# Substitutions in a minibinder against a Mycena lectin domain protein

The target was a ricin B lectin domain-containing protein from Mycena.

Target sequence: MAACIAQTLLLIMNFQGHVLDVANSVGPPVIGQTPNSPAPTSNQKWDPIPISGNYIFQAALGNKPPFFLSYAGSASGSSALFAQATAPGGSTQFAVNCVNNTAGYIIEPTSGAALTGWPAESGSTITPVTFETLTNRPEQIWSFVPT

Starting binder sequence: MKLLKEQKLSDQGMKIKISLKEENGKKIIEVEIDDKNKKSDEELIEIGQKIALMFASKEGVFKDVEVKVINVLKGKIIATDDDLEELKNKYFKD

Predicted structure:
Amino acid sequence: MAACIAQTLLLIMNFQGHVLDVANSVGPPVIGQTPNSPAPTSNQKWDPIPISGNYIFQAALGNKPPFFLSYAGSASGSSALFAQATAPGGSTQFAVNCVNNTAGYIIEPTSGAALTGWPAESGSTITPVTFETLTNRPEQIWSFVPT
Amino acid sequence: MKLLKEQKLSDQGMKIKISLKEENGKKIIEVEIDDKNKKSDEELIEIGQKIALMFASKEGVFKDVEVKVINVLKGKIIATDDDLEELKNKYFKD
Repeated sequence: MAACIAQTLLLIMNFQGHVLDVANSVGPPVIGQTPNSPAPTSNQKWDPIPISGNYIFQAALGNKPPFFLSYAGSASGSSALFAQATAPGGSTQFAVNCVNNTAGYIIEPTSGAALTGWPAESGSTITPVTFETLTNRPEQIWSFVPT
Repeated sequence: MKLLKEQKLSDQGMKIKISLKEENGKKIIEVEIDDKNKKSDEELIEIGQKIALMFASKEGVFKDVEVKVINVLKGKIIATDDDLEELKNKYFKD
């Protein structure tokens, strides 16, 4: 059990206040998005489920079968790994390395790549979320905010 | 040509402008990539197409739309796609 993850529905929020968001509530892309008004919606909420020292993150969409945080592409391949929402499988399990009691890195365990929210310029609210080489930069630190 | 929406992004030496435009009733998503690391066109096409799909998914714009990926440093369009469902199936699998 990671010290930074409460066992409740979470926003997974980056340094610019963007949260992981299942695009248009249908995916497949998972994007960085400002929380919806008046309150974050179910496509922005995630249930952290511990599995053998790792986590899967189930989107709170209520769909059947459920969607989980994953990525498009091969972890051992060459190209950018864009976050996506998929049915459960081998690419849905992540290590969480806490930096404090509320935040940490989300790590793809095969490659060691870290979930990364691309910074947006002022006024931009839709950002790519990718797995990139871990460099301990702020773009790779996510706050696990109980809802 | 009418600009409907525009957004700017950057990551590690790559600057991207995404725009949604309309001309004669047809929508165009343009992804302009200015990459200081001088990645190959093949690498930039994949990044640009994935970003276009991300944007199309968020905006709900999948029909009657064309995607263009533009390499800013070379001043040229490096990809054009008009079947976004096929492109989505290429990169985002169940």

All structures and binding effects described here were inferred by computation, not measured.

## Step 1: K58I

Binder Lys58, in the first helix, lay against target Ile31 and Ile126. Replacing it with isoleucine gave a poorer predicted binder. Ile58 met the same partners, while binder Gln7 gained a hydrogen bond to target Thr125 and binder Leu9 lost touch with target Ala120. These shifts did not clearly explain the decrease. The starting design remained the baseline, the best design so far.

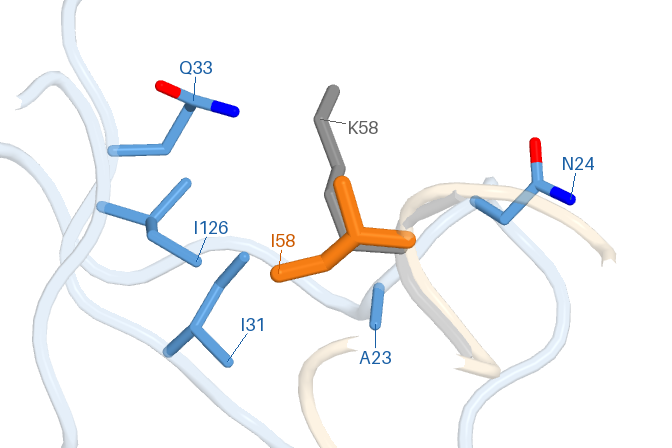
K58I beside target Ile31 and Ile126, with the old side chain in gray, the new one in orange and target residues in blue. These views use one predicted model apiece and draw its polar contacts as dashes; the text goes by what most predictions agree on, which may be fewer bonds.

## Step 2: K50L

Leucine replaced binder Lys50, a helix residue that touched target Phe82 and hydrogen-bonded to the backbone of target Ala80. Predicted affinity decreased, and the substitution was dropped. Leu50 still reached the aromatic ring, but its side chain could not donate a hydrogen bond, a likely cause of the loss. Binder Phe92 also lost contact with target Phe82.

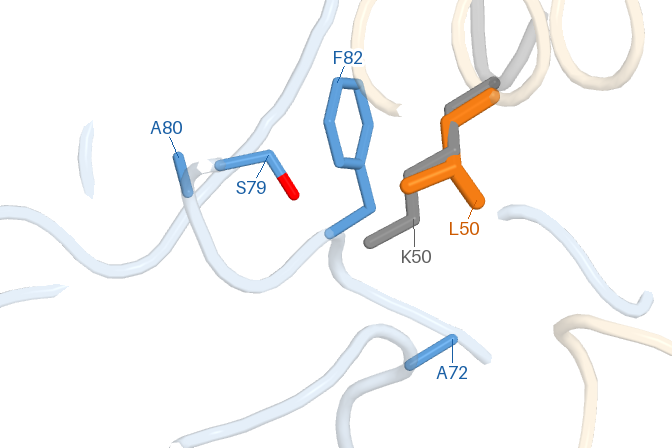
K50L near target Ala80 and Phe82.

## Step 3: Q7I and I51L

Two binder residues changed together. Gln7, in the first strand, touched target Ser124 and Ile126 and hydrogen-bonded to the latter's backbone; Ile51, in the first helix, sat against target Phe82, Trp118 and Pro128. The Q7I and I51L variant was a better predicted binder and became the baseline.

Ile7 retained only the contact with target Ser124, while Leu51 kept its predecessor's partners. Leucine may have fitted that nonpolar patch more comfortably, but this step alone could not assign the gain to either substitution.

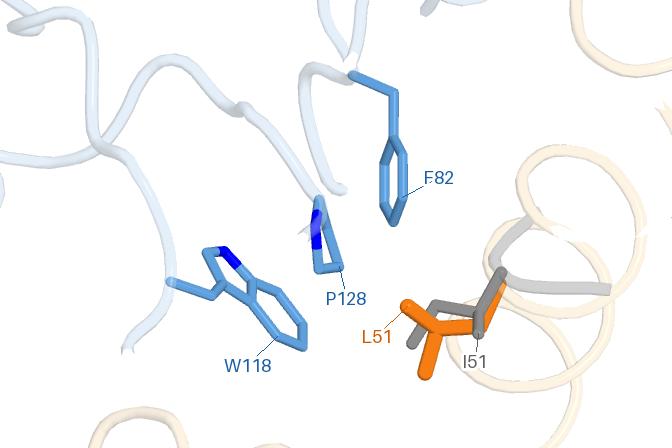
I51L among target Phe82, Trp118 and Pro128.

## Step 4: E46P

Binder Glu46, in the first helix, hydrogen-bonded to target Ser79. With proline there, predicted affinity was essentially unchanged, and the baseline stood. Pro46 made no persistent target contact, suggesting that the bond had contributed little.

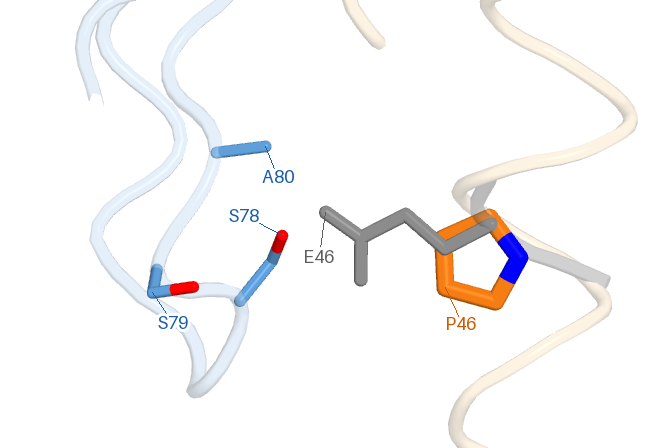
E46P near target Ser78, Ser79 and Ala80.

## Step 5: E43R

Arginine replaced binder Glu43, a helix residue with no lasting hold on the target. The result was a comparable predicted binder and was not kept. Arg43 touched target Ala80 and hydrogen-bonded to the backbone of target Ser78, while binder Glu46 switched its bond from target Ser79 to the Ala80 backbone. Such polar contacts may only have repaid the cost of displacing water.

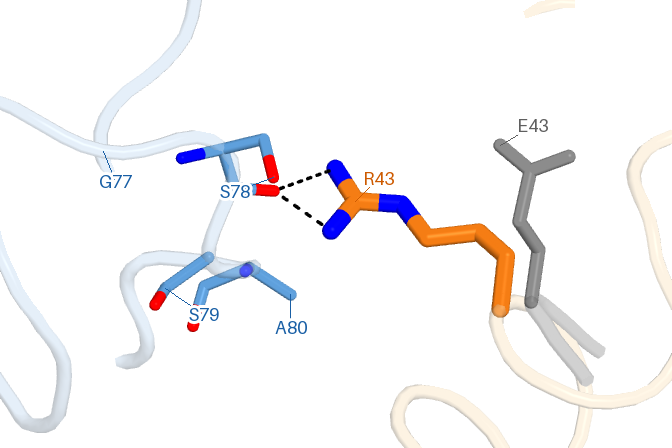
E43R beside target Ser78, Ser79 and Ala80.

## Step 6: L9F

In the first strand, binder Leu9 contacted target Ala120, Thr127 and Pro128. Predicted affinity increased with phenylalanine, which was carried forward. Phe9 stayed against target Pro128 and traded the other partners for Trp118. Its broad ring probably suited the tryptophan and proline rings better than a branched aliphatic chain did.

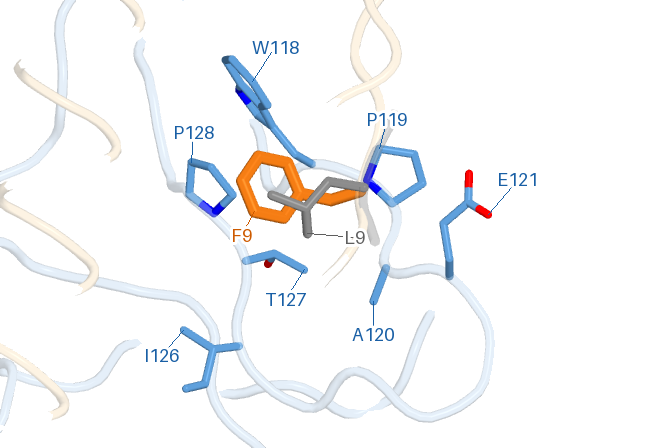
L9F with target Trp118, Ala120, Thr127 and Pro128.

## Step 7: K50L

K50L was tested on the new baseline, where binder Lys50 touched target Phe82 without bonding to Ala80. Predicted affinity held about level, and lysine was retained. Leu50 preserved the ring contact; elsewhere, binder Lys58 gained a hydrogen bond to target Gln33, and binder Ile16 left target Trp118. Unlike in step 2, position 50 had no hydrogen bond to lose, which may explain the different result.

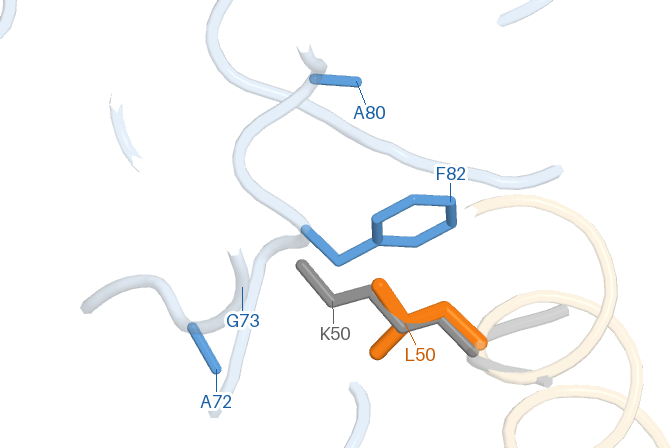
K50L with target Ala72, Ala80 and Phe82.

## Step 8: L51F

Phenylalanine replaced binder Leu51, which nestled against target Phe82, Trp118 and Pro128. This was a poorer predicted binder, so leucine stayed. Phe51 had the same neighbors, but binder Ile16 lost target Trp118, and binder Asp11 came near the similarly charged target Glu139. Binder Lys58 gained a hydrogen bond to target Gln33. The larger ring may have crowded the patch and shifted the surrounding interface.

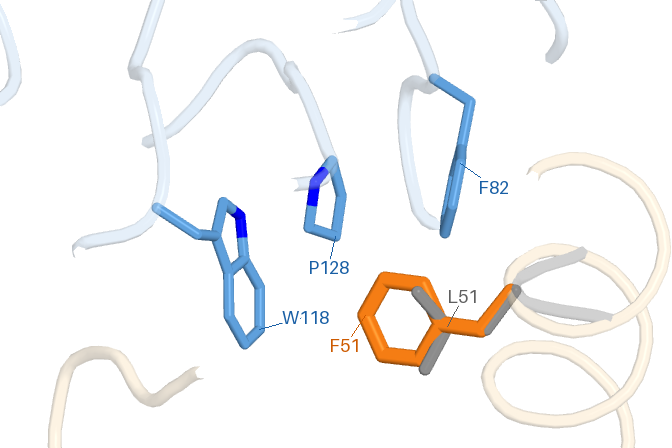
L51F among target Phe82, Trp118 and Pro128.

## Step 9: I7Y and F9K

Binder Ile7 only grazed target Ser124 and Ile126, whereas binder Phe9 rested on target Trp118 and Pro128. With I7Y and F9K together, predicted affinity decreased sharply, and both were discarded.

Tyr7 spread across target Trp118, Pro119, Ala120, Ser124 and Pro128, and Lys9 kept only Trp118. The binder's backbone lost its hydrogen bonds from Lys8 to target Glu121 and Ser124 and from Ser10 to target Pro119. Disrupted strand pairing was a plausible cause, arising from the bulky tyrosine, the charge at a nonpolar site, or both.

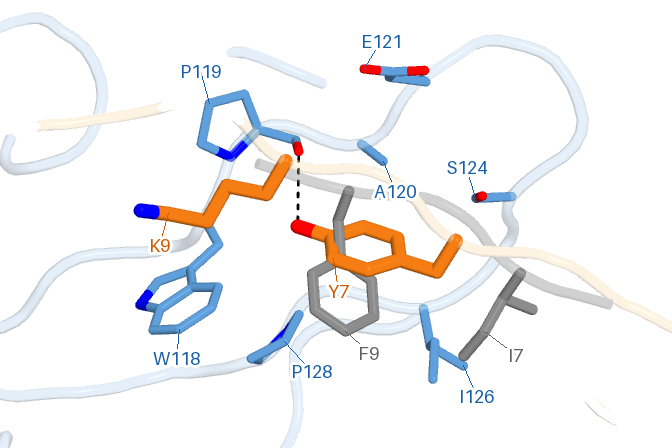
I7Y and F9K near target Trp118, Pro119, Ser124 and Pro128.

## Step 10: I7Q

Binder Ile7, in faint contact with target Ser124 and Ile126, was returned to glutamine. The variant was a better predicted binder and took over as the baseline. Gln7 settled against both residues and hydrogen-bonded to the backbones of target Thr125 and Ile126 and to the Thr125 side chain, although binder Ile16 lost target Trp118.

An amide could satisfy polar groups on this loop as isoleucine could not. In hindsight, I51L probably supplied the gain in step 3.

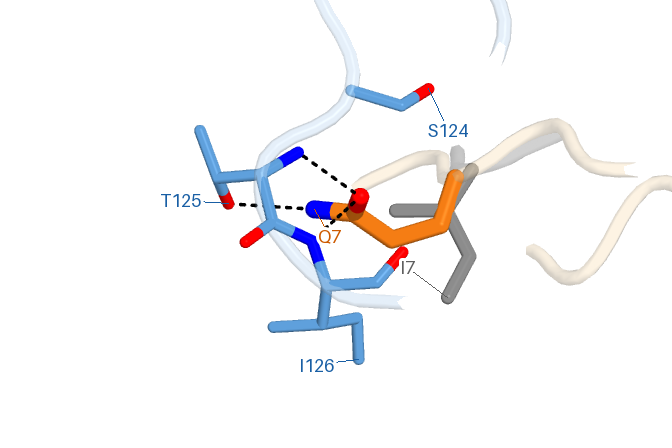
I7Q beside target Ser124, Thr125 and Ile126.

## Step 11: D11K and D94N

Binder Asp11, in the first strand, touched target Trp118 and lay near the negative charge of target Glu132; the binder's terminal Asp94 brushed target Thr86. D11K with D94N left predicted affinity about the same, and neither was adopted.

Lys11 kept the tryptophan contact and formed a salt bridge with target Glu132, while Asn94 remained peripheral. Binder Met14 lost target Trp118, which may have offset any benefit from the charge reversal.

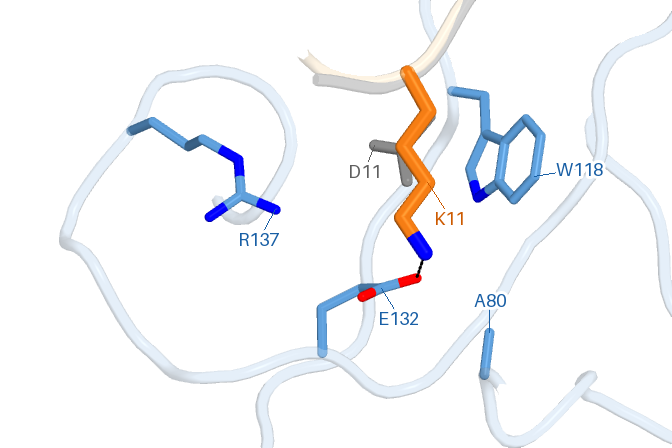
D11K near target Trp118, Glu132 and Arg137.

## Step 12: M54A

From the first helix, binder Met54 reached target Pro29, Ile31 and Pro128. Shortening it to alanine made a much poorer predicted binder, and methionine was retained. Ala54 touched only target Pro29. Binder Leu51 also lost target Trp118, and binder Gln7 lost a hydrogen bond to target Thr125, though binder Gln12 gained one to target Arg137. Removing the long nonpolar side chain probably left a cavity in the interface.

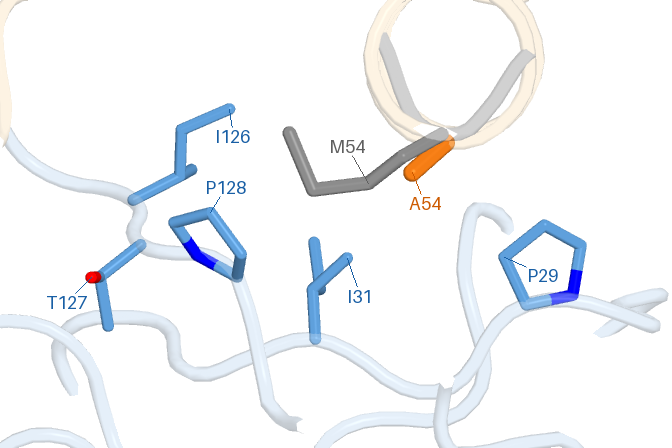
M54A with target Pro29, Ile31 and Pro128.

## Step 13: Q12R and L51Y

Binder Gln12, in a loop, leaned on target Arg137, and binder Leu51 met target Phe82, Trp118 and Pro128. Combining Q12R and L51Y greatly decreased predicted affinity, so the baseline stayed.

Arg12 touched target Trp118 and formed a salt bridge with target Glu132, but binder Tyr51 and Phe9 were both out of contact with that tryptophan. Crowding at position 51 would agree with step 8, although the arginine could also have contributed.

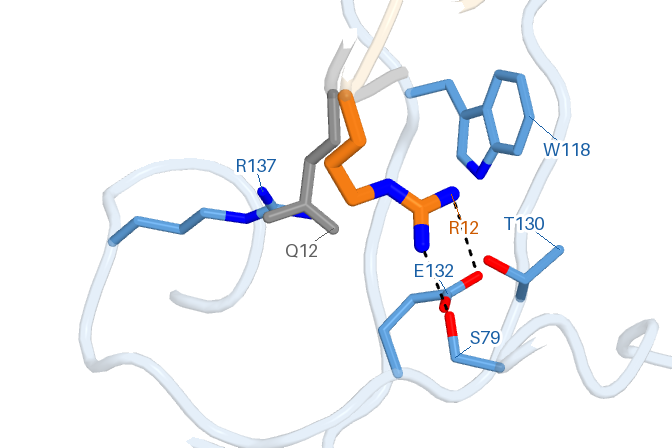
Q12R near target Trp118, Glu132 and Arg137.

## Step 14: F9L

Binder Phe9, lying against target Trp118 and Pro128, was changed back to leucine. A far poorer predicted binder resulted, and phenylalanine was kept. Leu9 reached only target Pro128, and new contacts from binder Ile16 to target Trp118 and binder Met54 to target Ile126 did not compensate. As in step 6, the aromatic contact with the tryptophan appeared important.

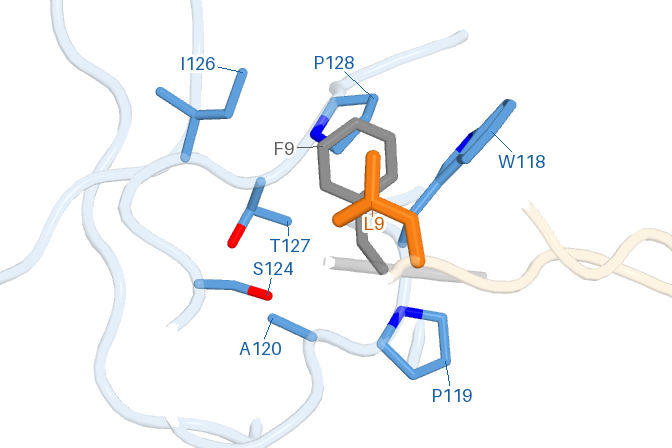
F9L beside target Trp118 and Pro128.

## Step 15: K8H and K50L

Binder Lys8 lay against target Glu121 and used its backbone to hydrogen-bond with that residue and target Ser124. Binder Lys50 touched target Phe82 and was again bonded to the Ala80 backbone. Predicted affinity decreased steeply with K8H and K50L, and the pair was set aside.

His8 preserved its position's contacts, whereas Leu50 lost the hydrogen bond. Binder Gln7 also lost a bond to target Thr125, and binder Leu51 and Phe92 left target Trp118 and Phe82, respectively; binder Gln12 gained a bond to target Arg137. The loss at position 50 echoed step 2, but a contribution from histidine could not be excluded.

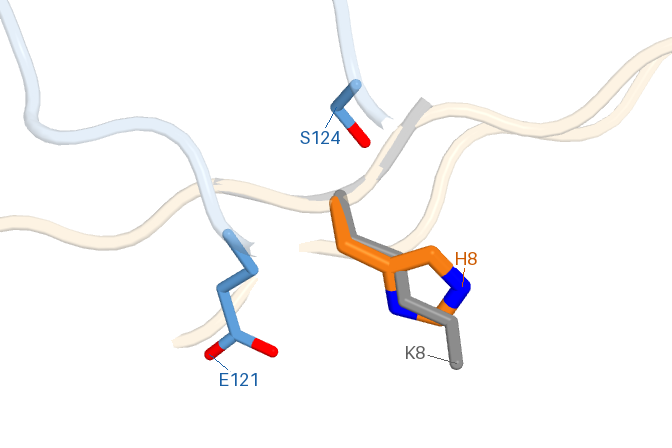
K8H beside target Glu121 and Ser124.

## Step 16: K8R

Arginine replaced binder Lys8, the strand residue bonded to target Glu121 and Ser124. The variant was neither a better nor a poorer predicted binder, and the baseline was unchanged. Arg8 reproduced the contacts, probably because the hydrogen bonds came from its backbone and the side chain remained long and positive.

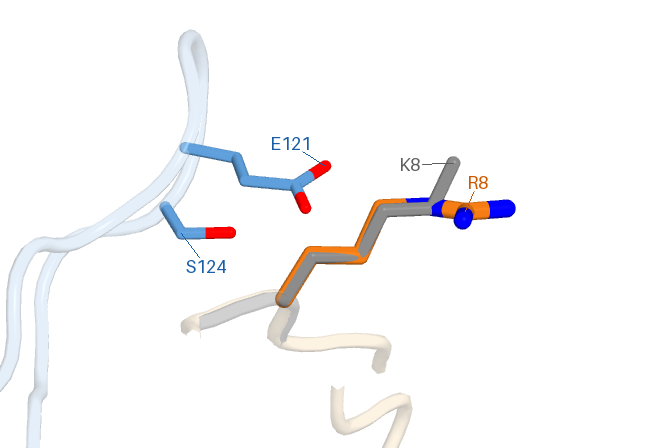
K8R beside target Glu121 and Ser124.

## The final design and the target's preferences

The best design was the baseline from step 10, which differed from the start by L9F and I51L. It was a much better predicted binder than the starting design, with a confidently modelled interface.

Final binder sequence: MKLLKEQKFSDQGMKIKISLKEENGKKIIEVEIDDKNKKSDEELIEIGQKLALMFASKEGVFKDVEVKVINVLKGKIIATDDDLEELKNKYFKD

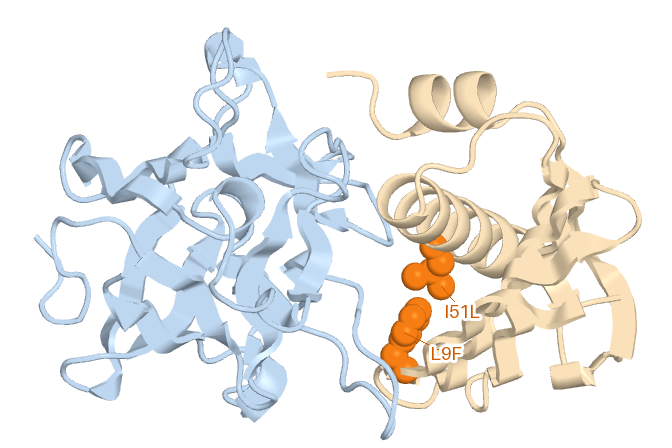
The final complex, with the target in pale blue, the binder in pale orange and the L9F and I51L side chains as orange spheres.

The predictions favored a closely fitted nonpolar core on the binder: an aromatic ring at position 9 against target Trp118 and Pro128, leucine at 51 against those residues and target Phe82, and a long methionine at 54 spanning target Pro29, Ile31 and Pro128. Binder Phe92 covered a patch around target Pro28 and Phe82, but was never varied.

Around that core, they favored hydrogen bonds to the target's loops: from glutamine at binder position 7 to target Thr125 and Ile126, from the backbone at positions 8 and 10 to target Glu121, Ser124 and Pro119, and from lysine at 50 to target Ala80. Lysine was also preferred to isoleucine at binder position 58. Variants that added a salt bridge to target Glu132 or a hydrogen bond to target Ser78 brought no net predicted gain. By these predictions, a binder should avoid aromatic bulk at position 51, a small side chain at 54, loss of the ring at 9, and changes that disturb the first strand's backbone pairing with the target.